# Tuning an antibody Fv against an Aureispira SET domain protein

The target is a SET domain-containing protein from an unclassified Aureispira, or possibly one domain of it: MSQQIPHIFVAHSTLHGQGVFTGAKINAGSIIEICPILYLPKNDIVALQTTIINDYYFEWGTNLDAGALALGYGSIYNHSFKPNAYYNVDMENNTLSIYALRTITPGDEITINYNGDPEDDSPLWFESK

The starting Fv, with its heavy chain (HC) and light chain (LC) each numbered sequentially: VH: EVKLLESGPGLVAPSESLSITCTISGFPLINARISWIRQPPGKGLEWLGVIREDDSTTFNSLFKSRLSITRDNSKSQVFLEMDSLQTDDTAMYYCAKKIKRQYSDYWGQGTSVTVSS VL: EIVMTQSPKFMSTSIGDRVNITCKATQNVDFSVTWYQQKPGQSPQALIFLASVRNTGVPARFTGSGSGTDFTLTINNVKSEDLADYFCLQSAKSPLTFGSGTKLEIK

Co-folded model of the target and the binder:
Amino acid sequence: MSQQIPHIFVAHSTLHGQGVFTGAKINAGSIIEICPILYLPKNDIVALQTTIINDYYFEWGTNLDAGALALGYGSIYNHSFKPNAYYNVDMENNTLSIYALRTITPGDEITINYNGDPEDDSPLWFESK
Amino acid sequence: EVKLLESGPGLVAPSESLSITCTISGFPLINARISWIRQPPGKGLEWLGVIREDDSTTFNSLFKSRLSITRDNSKSQVFLEMDSLQTDDTAMYYCAKKIKRQYSDYWGQGTSVTVSS
Amino acid sequence: EIVMTQSPKFMSTSIGDRVNITCKATQNVDFSVTWYQQKPGQSPQALIFLASVRNTGVPARFTGSGSGTDFTLTINNVKSEDLADYFCLQSAKSPLTFGSGTKLEIK
């Protein structure tokens, strides 16, 4: 199952590349998107280490040796140390859901803290400034 | 299956150096970010530092002059080195891996280090 | 350095009780607080991240609240398996800093 609320859109981000923005207010606790995932088997993860996908996949599976590429806008949300959104995973249904952590104002970029290093403020957790 | 295992000297004399090895299996170390944390007996946790995928490091400023963190991707090992040990450096030492693009982490079981003459 | 002042240091409680554990940060850490549980003889495990979001598999009786400088972990309907040490962690600013811990004992 996938779902995306109205008025969110992709645009150029001052944080990194493209980002996800809202044209309407989003209340704290509201669901923003239910993203289906593309499952990446263990052997594919090894092959993908030299590709751009290595920067975007989520560790997945009961042993965390597989991966997931979030679909919809799920791989476009940028990182922030002051996020306004968060995600939960559902490995049973192979989805990743985006929720508002706090009220999000129209025009704001929707951002997530991917458990990033506070000394590294890049939009992806592996990149340096 | 993701596993982290710390191994260290157990007992170290004051003023000597500590070397602890974190051995990692079940994921490629080259993609991993590894933190070091210690827990003195009966006390809370202290973050020591992190080594990143590109070998860059950040250390807790309280320990920075005494710490070095390095890794060997071919052996799937990360090394913590700490100089000039004192008795208050006695602690359980843990390595922990951040789970890629998730909030959780994996911790090793820890290795006990006692600093005593 | 951001200091996390955690209280209480010790708590003795009965099965079925409600327990509150607090952390106060010396600076605004927004939502960047993780609560850990450390059962006897085990390494710490994350319960709650971003102040209020339960980690996968964490029972609903564990809830987190707060933002900015004041944070609370609440355990409703305490069970015998909740015997553990509990720690908060701030990750808003390096160095990462933990609260001093709360030892929860079951009467």
């Amino acid at each position: 199952m996938s779902q995306q609320i109205p008025h969110i859109f992709v645009a150029h981000s001052t944080l990194h590349g493209q980002g996800v923005f809202t044209g309407a207010k989003i209340n704290a606790g509201s669901i923003i998107e239910i993203c289906p995932i593309l499952y990446l088997p263990k052997n594919d993860i090894v092959a993908l280490q030299t590709t751009i996908i290595n920067d975007y996949y989520f560790e997945w599976g009961t042993n965390l040796d597989a991966g997931a590429l979030a679909l919809g806008y799920g791989s476009i949300y940028n990182h922030s140390f002051k996020p306004n959104a968060y995600y939960n995973v559902d490995m049973e249904n192979n989805t990743l859901s985006i929720y508002a952590l706090r009220t999000i104002t129209p025009g704001d970029e929707i951002t997530i803290n991917y458990n990033g290093d506070p000394e590294d403020d890049s939009p992806l957790w592996f990149e340096s400034k | 299956e993701v596993k982290l295992l710390e191994s260290g000297p157990g007992l170290v004399a004051p003023s000597e150096s500590l070397s602890i090895t974190c051995t990692i299996s079940g994921f490629p170390l080259i993609n991993a970010r590894i933190s070091w944390i210690r827990q003195p007996p009966g006390k809370g946790l202290e973050w020591l530092g992190v080594i990143r995928e590109d070998d860059s490091t950040t250390f807790n400023s309280l320990f920075k002059s005494r710490l070095s963190i390095t890794r060997d991707n071919s052996k799937s090992q990360v090394f913590l080195e700490m100089d000039s040990l004192q008795t208050d450096d006695t602690a359980m030492y843990y390595c922990a891996k951040k789970i890629k693009r998730q909030y959780s982490d994996y911790w090793g079981q820890g290795t006990s280090v006692t600093v005593s003459s | 350095e951001i200091v996390m002042t955690q209280s209480p240091k010790f708590m003795s409680t009965s099965i079925g009780d409600r327990v509150n554990i607090t952390c106060k940060a010396t600076q605004n850490v927004d939502f960047s607080v993780t609560w850990y549980q450390q059962k006897p003889g085990q390494s710490p495990q994350a319960l709650i991240f971003l102040a209020s979001v339960r980690n996968t598999g964490v029972p609903a009786r564990f809830t987190g609240s707060g933002s900015g400088t004041d944070f609370t972990l609440t355990i409703n309907n305490v069970k015998s398996e909740d015997l553990a040490d509990y720690f908060c962690l701030q990750s808003a600013k390096s160095p990462l800093t933990f609260g001093s811990g709360t030892k929860l004992e079951i009467k």

All structures and binding outcomes here are computational predictions, and none has been measured.

## The margins of the CDR loops

What does LC S91G do in CDR-L3? Predicted binding is about the same, so the starting design remains the incumbent, the best design so far. LC Ser91 only grazes target Pro118, and glycine does likewise, which suggests the serine side chain contributes little.

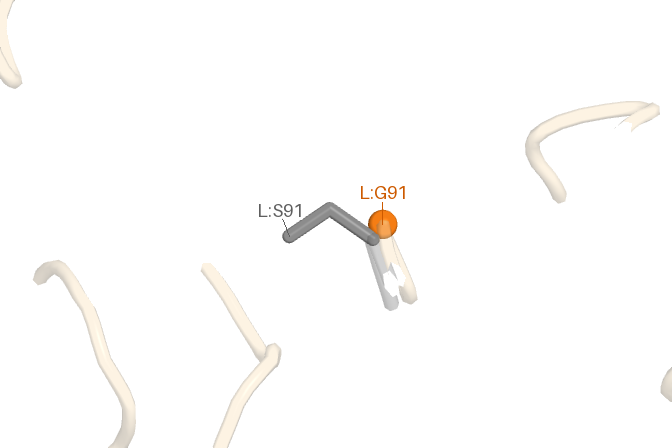
LC S91G, with no target residue close enough to draw; close-ups show the old side chain in gray, the new one in orange and target residues in blue. Dashes in these pictures mark polar contacts in a single prediction; the text goes by what most predictions agree on, which may be fewer bonds.

How about LC N55H, in CDR-L2? This mutant is predicted to bind more tightly and becomes the incumbent. Neither asparagine nor histidine makes steady contact with the target, so the contacts do not explain the gain.

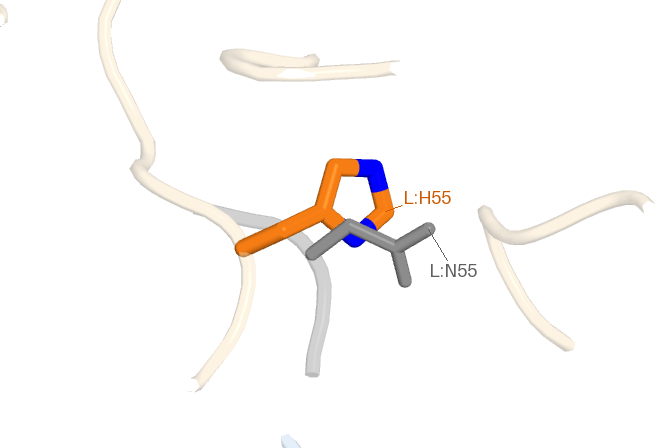
LC N55H, with no target residue near enough to show.

What happens with HC A32P in CDR-H1? It comes out ahead in the prediction and is carried forward. Neither residue has a lasting target contact. Nearby, HC Arg52 settles against target Asp120 and HC Tyr103 against target Tyr86, while CDR-H3 loses hydrogen bonds to target Asn113 and Asn115. Proline restricts the backbone and may help by shaping the loop.

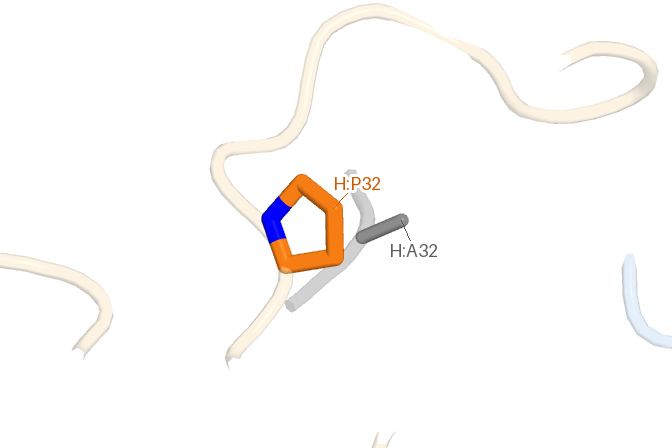
HC A32P, with no target residue within drawing range.

## CDR-H1 and the light-chain framework

Does anything change when HC G26D in CDR-H1 is paired with LC F49W in the framework? The pair is a poorer predicted binder and is dropped. HC Gly26 brushes target Asp65, whereas aspartate makes no steady contact. LC Phe49 lies lightly along target Tyr86, Tyr87 and Asn88, but tryptophan only grazes target Asn115, and neighbouring LC Leu50 loses its packing with target Tyr86. Charge repulsion or an oversized ring could be responsible, and the two cannot be separated here.

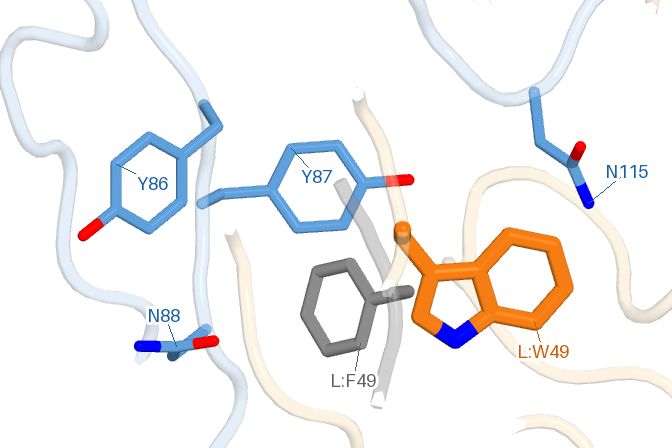
LC F49W beside target Tyr86, Tyr87, Asn88 and Asn115.

And HC L29S, also in CDR-H1? The mutant is superior by the score and takes over as incumbent. Leucine hardly reaches target Gln49, while serine hydrogen-bonds to target Glu59 through both its backbone and its side chain. HC Pro28 also gains contact with target Tyr57, and HC Val2 with target Asn63 and Asp65. A small hydroxyl donor probably suits this carboxylate better than a bulky hydrocarbon does.

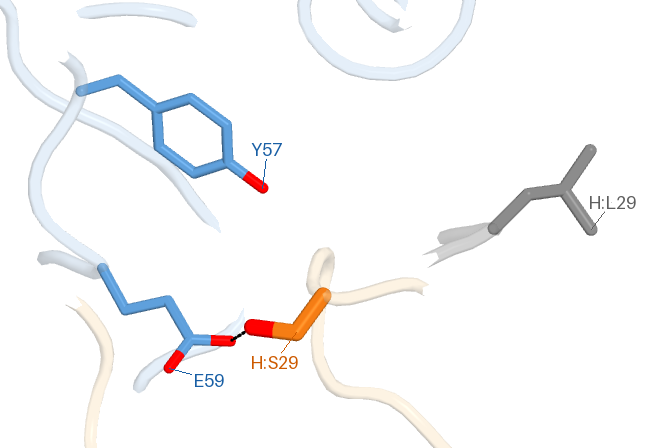
HC L29S with target Tyr57 and Glu59, the old binder overlaid on the new pose.

## CDR-H3 and the light-chain loops

How does HC K98Q in CDR-H3 fare alongside LC R54K in CDR-L2? Together they are predicted to bind more weakly, and neither is kept. Glutamine still rests against target Asn115 but lacks the hydrogen bond from HC Lys98 to the backbone of target Tyr114. LC Arg54 uses its backbone to hydrogen-bond with target Asn88, which lysine merely skims. Either loss might matter.

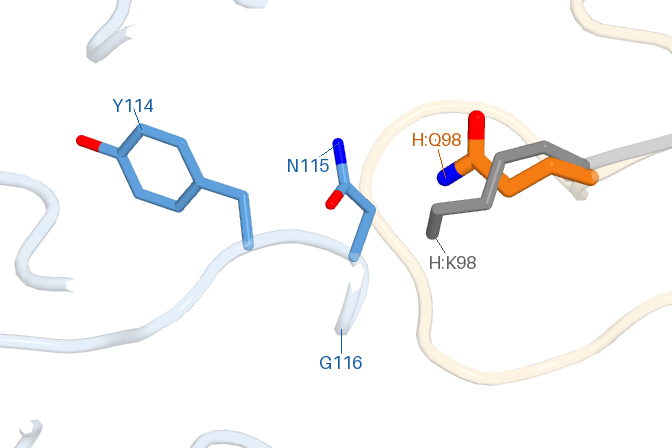
HC K98Q near target Tyr114, Asn115 and Gly116.

What about HC I99L with HC Y103F, both in CDR-H3? This mutant comes out behind in the prediction. Leucine preserves isoleucine's hydrophobic contact with target Leu64. Phenylalanine, however, leaves the target's Tyr86 and Tyr87, where the tyrosine sits, for its Asn113 and Asn115. The displaced ring is the more obvious suspect, though the pairing leaves that unproven.

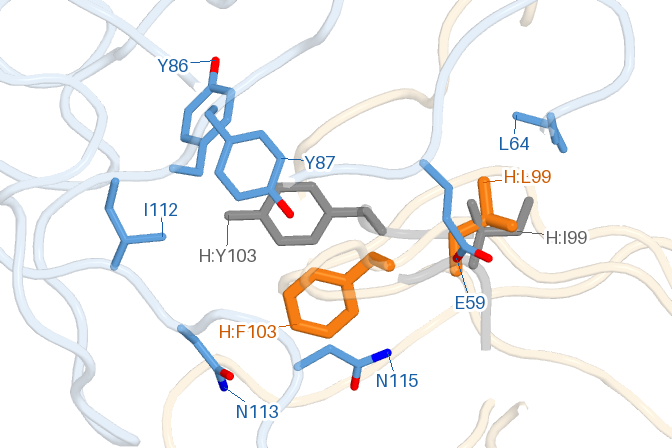
HC Y103F and HC I99L among target Glu59, Leu64, Tyr86, Tyr87, Ile112, Asn113 and Asn115.

Does LC K93R, in CDR-L3, make a difference? The prediction is essentially level, and the incumbent stays. Lysine skims target Pro118, and arginine skims both that residue and target Glu119. No salt bridge forms, so the swap seems to exchange one peripheral positive charge for another.

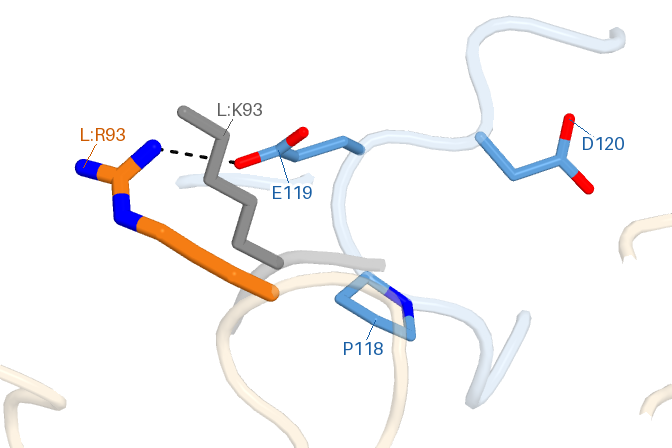
LC K93R near target Pro118, Glu119 and Asp120.

What if LC R54E reverses a charge in CDR-L2? Predicted binding hardly moves, and the mutation is not adopted. Glutamate keeps arginine's hydrogen bond to target Asn88, which comes from the binder's backbone and needs no particular side chain. This tolerance hints that HC K98Q was the costlier partner of LC R54K, although lysine alone is untested.

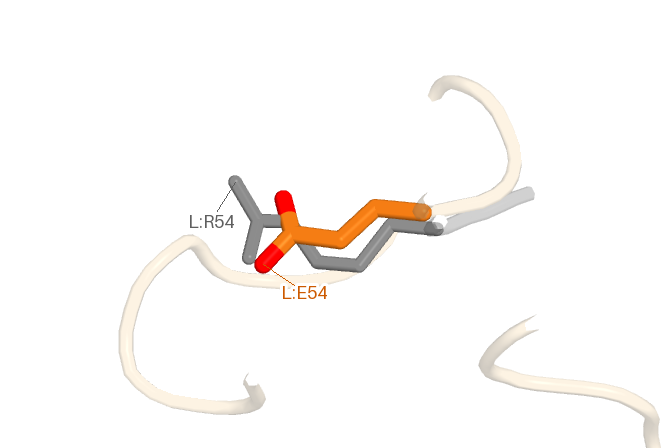
LC R54E, with no target residue close enough to appear.

## CDR-H2, CDR-H1 and the framework

How does CDR-H2 take HC R52H? The mutant is inferior by the score. In the incumbent, HC Arg52 only just reaches target Glu119. Histidine instead lies against target Asp117 without hydrogen-bonding to it, and HC Lys98 gains a salt bridge to that aspartate. Meanwhile HC Val2 loses target Asn63 and Asp65, and HC Pro28 loses target Tyr57. Those distant losses may outweigh the local gains.

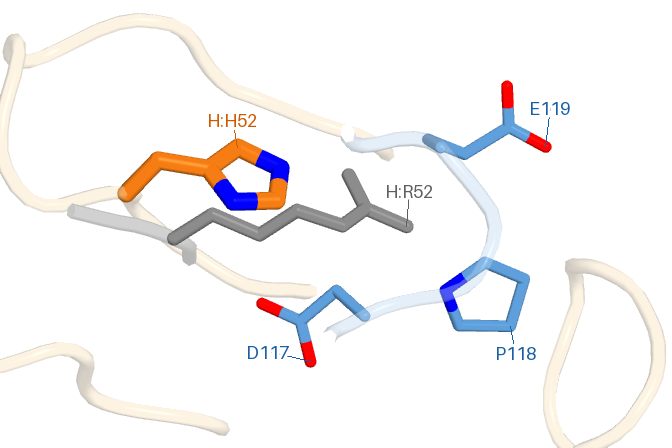
HC R52H beside target Asp117, Pro118 and Glu119.

What follows from HC P28V in CDR-H1? It is about as good a predicted binder as the incumbent, which stays in place. HC Pro28 nestles among target Ile45, Tyr57, Glu59, Asp65 and Ala66, and its backbone hydrogen-bonds to target Gln49. Valine keeps most of this, trading target Glu59 for Lys42. A compact nonpolar side chain appears to be enough.

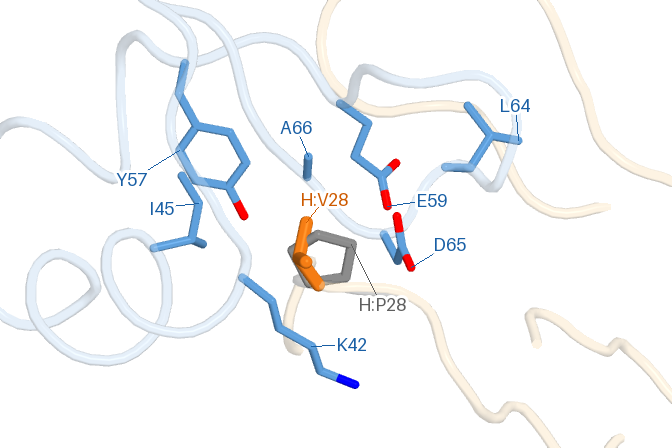
HC P28V among target Lys42, Ile45, Tyr57, Glu59, Leu64, Asp65 and Ala66.

What is the effect of LC F49Y in the framework? The mutant is predicted to bind more weakly. Phenylalanine's light touch on target Tyr86, Tyr87 and Asn88 gives way to a hydrogen bond with that asparagine. Elsewhere, HC Phe27 loses target Leu64, and HC Val2 loses target Asn63 and Asp65. Both larger rings tried here appear in weaker predicted binders, so extra bulk may shift how the Fv sits.

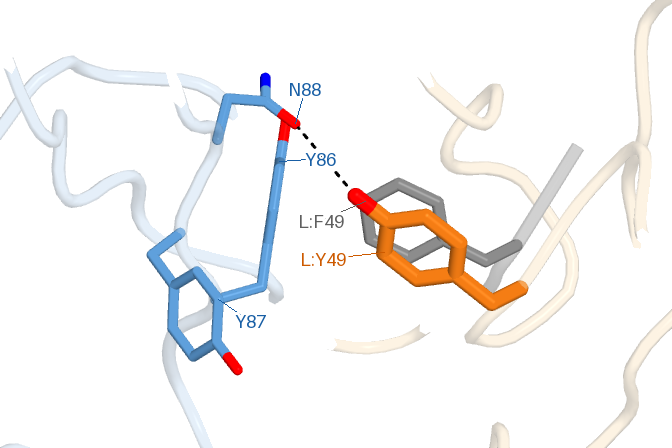
LC F49Y next to target Tyr86, Tyr87 and Asn88.

Where does HC P28F leave CDR-H1? It falls behind in the prediction. Phenylalanine gives up proline's whole set of contacts, including the bond to target Gln49, and lies against target Lys42 and Val46 instead. HC Ser29 also loses its backbone bond to target Glu59, though that happens with valine too. The likelier problem is a ring too large for the niche that proline and valine occupy.

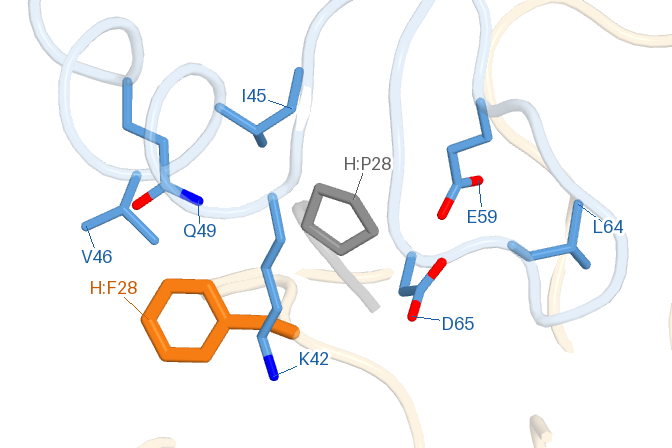
HC P28F with target Lys42, Ile45, Val46, Gln49, Glu59, Leu64 and Asp65.

## Around the target loop from Asn113 to Asp121

Does LC P95R in CDR-L3 alter the picture? The prediction shows no real change, so proline stays. Neither residue holds a steady target contact. Polar contacts reshuffle elsewhere, with HC Arg52 gaining a salt bridge to target Asp121 and HC Arg33 losing a hydrogen bond to target Asn115, to no apparent net effect.

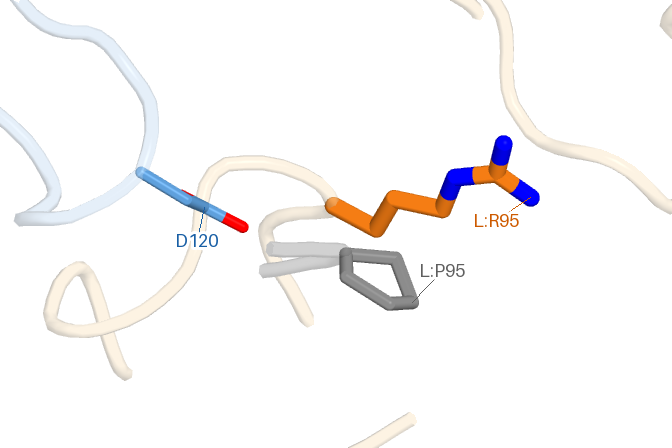
LC P95R with target Asp120.

What comes of combining HC R52Q in CDR-H2 with LC L96K in CDR-L3? The combination is a better predicted binder and becomes the incumbent. Glutamine replaces arginine's glancing contact at target Glu119 with a hydrogen bond to target Asp117. Lysine trades leucine's packing against target Pro118 for a salt bridge to the same aspartate. Farther off, HC Lys3 gains a bond to the backbone of target Asn63 as HC Val2 loses its contacts there. An amide donor and a positive charge converging on a carboxylate plausibly explain the gain, but neither mutation can take the credit alone.

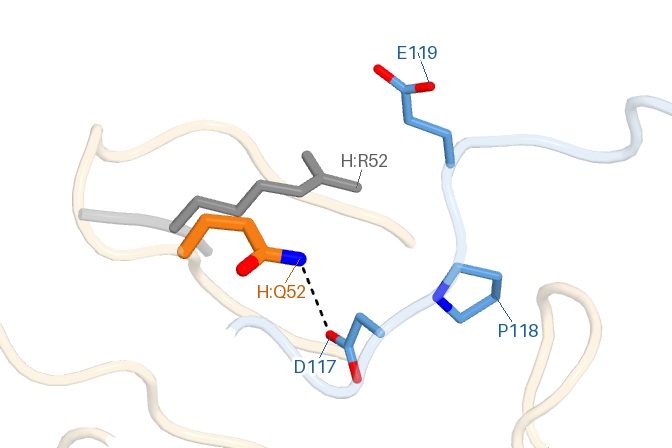
HC R52Q near target Asp117, Pro118 and Glu119.

How does HC Y103H do in CDR-H3? It is inferior by the score and is set aside. Histidine stays against target Tyr87 and hydrogen-bonds to its backbone, but lacks tyrosine's contact with target Tyr86. CDR-H1 also loses contacts with target Tyr57, Glu59 and Asn115. The phenylalanine mutant likewise leaves target Tyr86, suggesting that tyrosine is valuable for spanning both target rings.

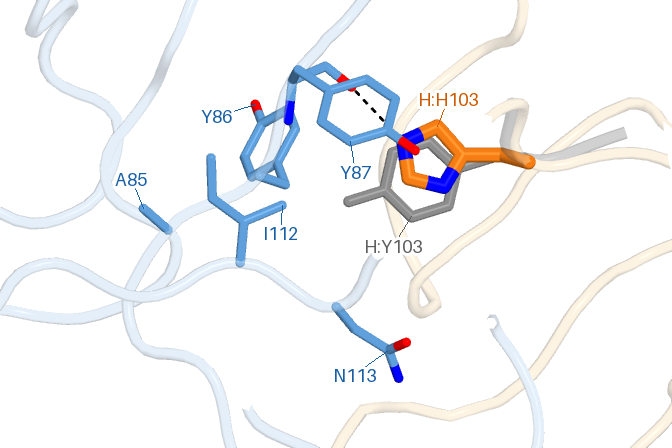
HC Y103H among target Ala85, Tyr86, Tyr87, Ile112 and Asn113.

And what of HC K97H in CDR-H3 together with LC K96H in CDR-L3? This mutant is predicted to bind far more weakly and is discarded. HC Lys97 forms a salt bridge with target Glu59, and LC Lys96 with target Asp117. The histidines keep those partners but offer hydrogen bonds in place of ion pairs. Histidine is shorter and mostly uncharged at neutral pH, so lost charge pairing is a likely cause, though each site's share is unknown.

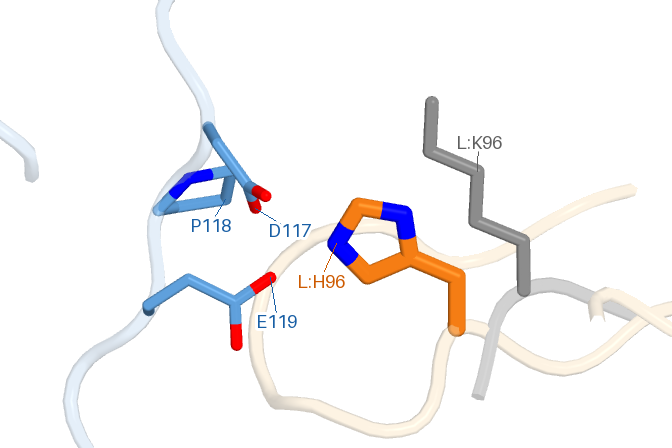
LC K96H beside target Asp117, Pro118 and Glu119.

## The whole interface

The best design carries HC L29S, A32P and R52Q with LC N55H and L96K. It comes out far ahead of the start in the prediction, and its interface is modelled with confidence.

Its sequences are: VH: EVKLLESGPGLVAPSESLSITCTISGFPSINPRISWIRQPPGKGLEWLGVIQEDDSTTFNSLFKSRLSITRDNSKSQVFLEMDSLQTDDTAMYYCAKKIKRQYSDYWGQGTSVTVSS VL: EIVMTQSPKFMSTSIGDRVNITCKATQNVDFSVTWYQQKPGQSPQALIFLASVRHTGVPARFTGSGSGTDFTLTINNVKSEDLADYFCLQSAKSPKTFGSGTKLEIK

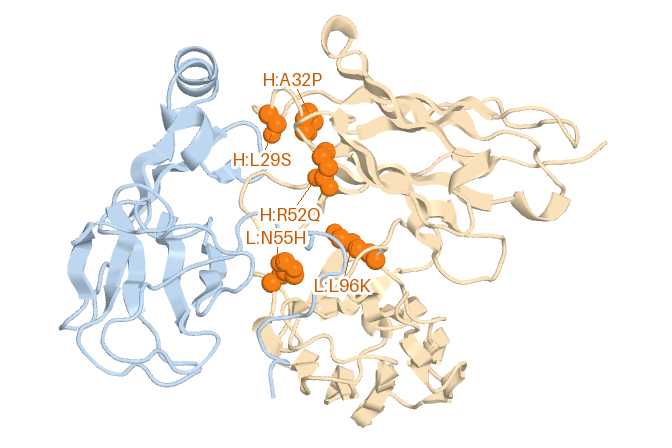
The final complex, with the target pale blue, the binder pale orange and side chains that differ from the start as orange spheres.

The predictions favor positive charges and hydrogen-bond donors around two target carboxylates. Target Glu59 takes a salt bridge from HC Lys97 and hydrogen bonds from HC Ser29 and the HC Lys100 backbone. Target Asp117 takes salt bridges from HC Arg33 and LC Lys96, plus a hydrogen bond from HC Gln52.

CDR-H3 supplies much of the rest. HC Lys100, Arg101 and Gln102, none of them varied here, bond to the target backbone between Asn54 and Glu59. HC Phe27, Ile99 and Tyr106 give target Leu64 a hydrophobic cover, and LC Asp30 pairs with target Arg102. For packing, the predictions favor a compact nonpolar residue at HC 28, tyrosine at HC 103 against target Tyr86 and Tyr87, and phenylalanine at LC 49. They also favor HC Pro32 and LC His55, despite their lack of steady contact.

The changes to avoid, by these predictions, are a bulky ring at HC 28, a larger ring at LC 49, histidine at HC 52 or 103, and replacing both salt-bridging lysines with histidine. An added hydrogen bond does not ensure tighter predicted binding when packing or charge pairing is lost along with it.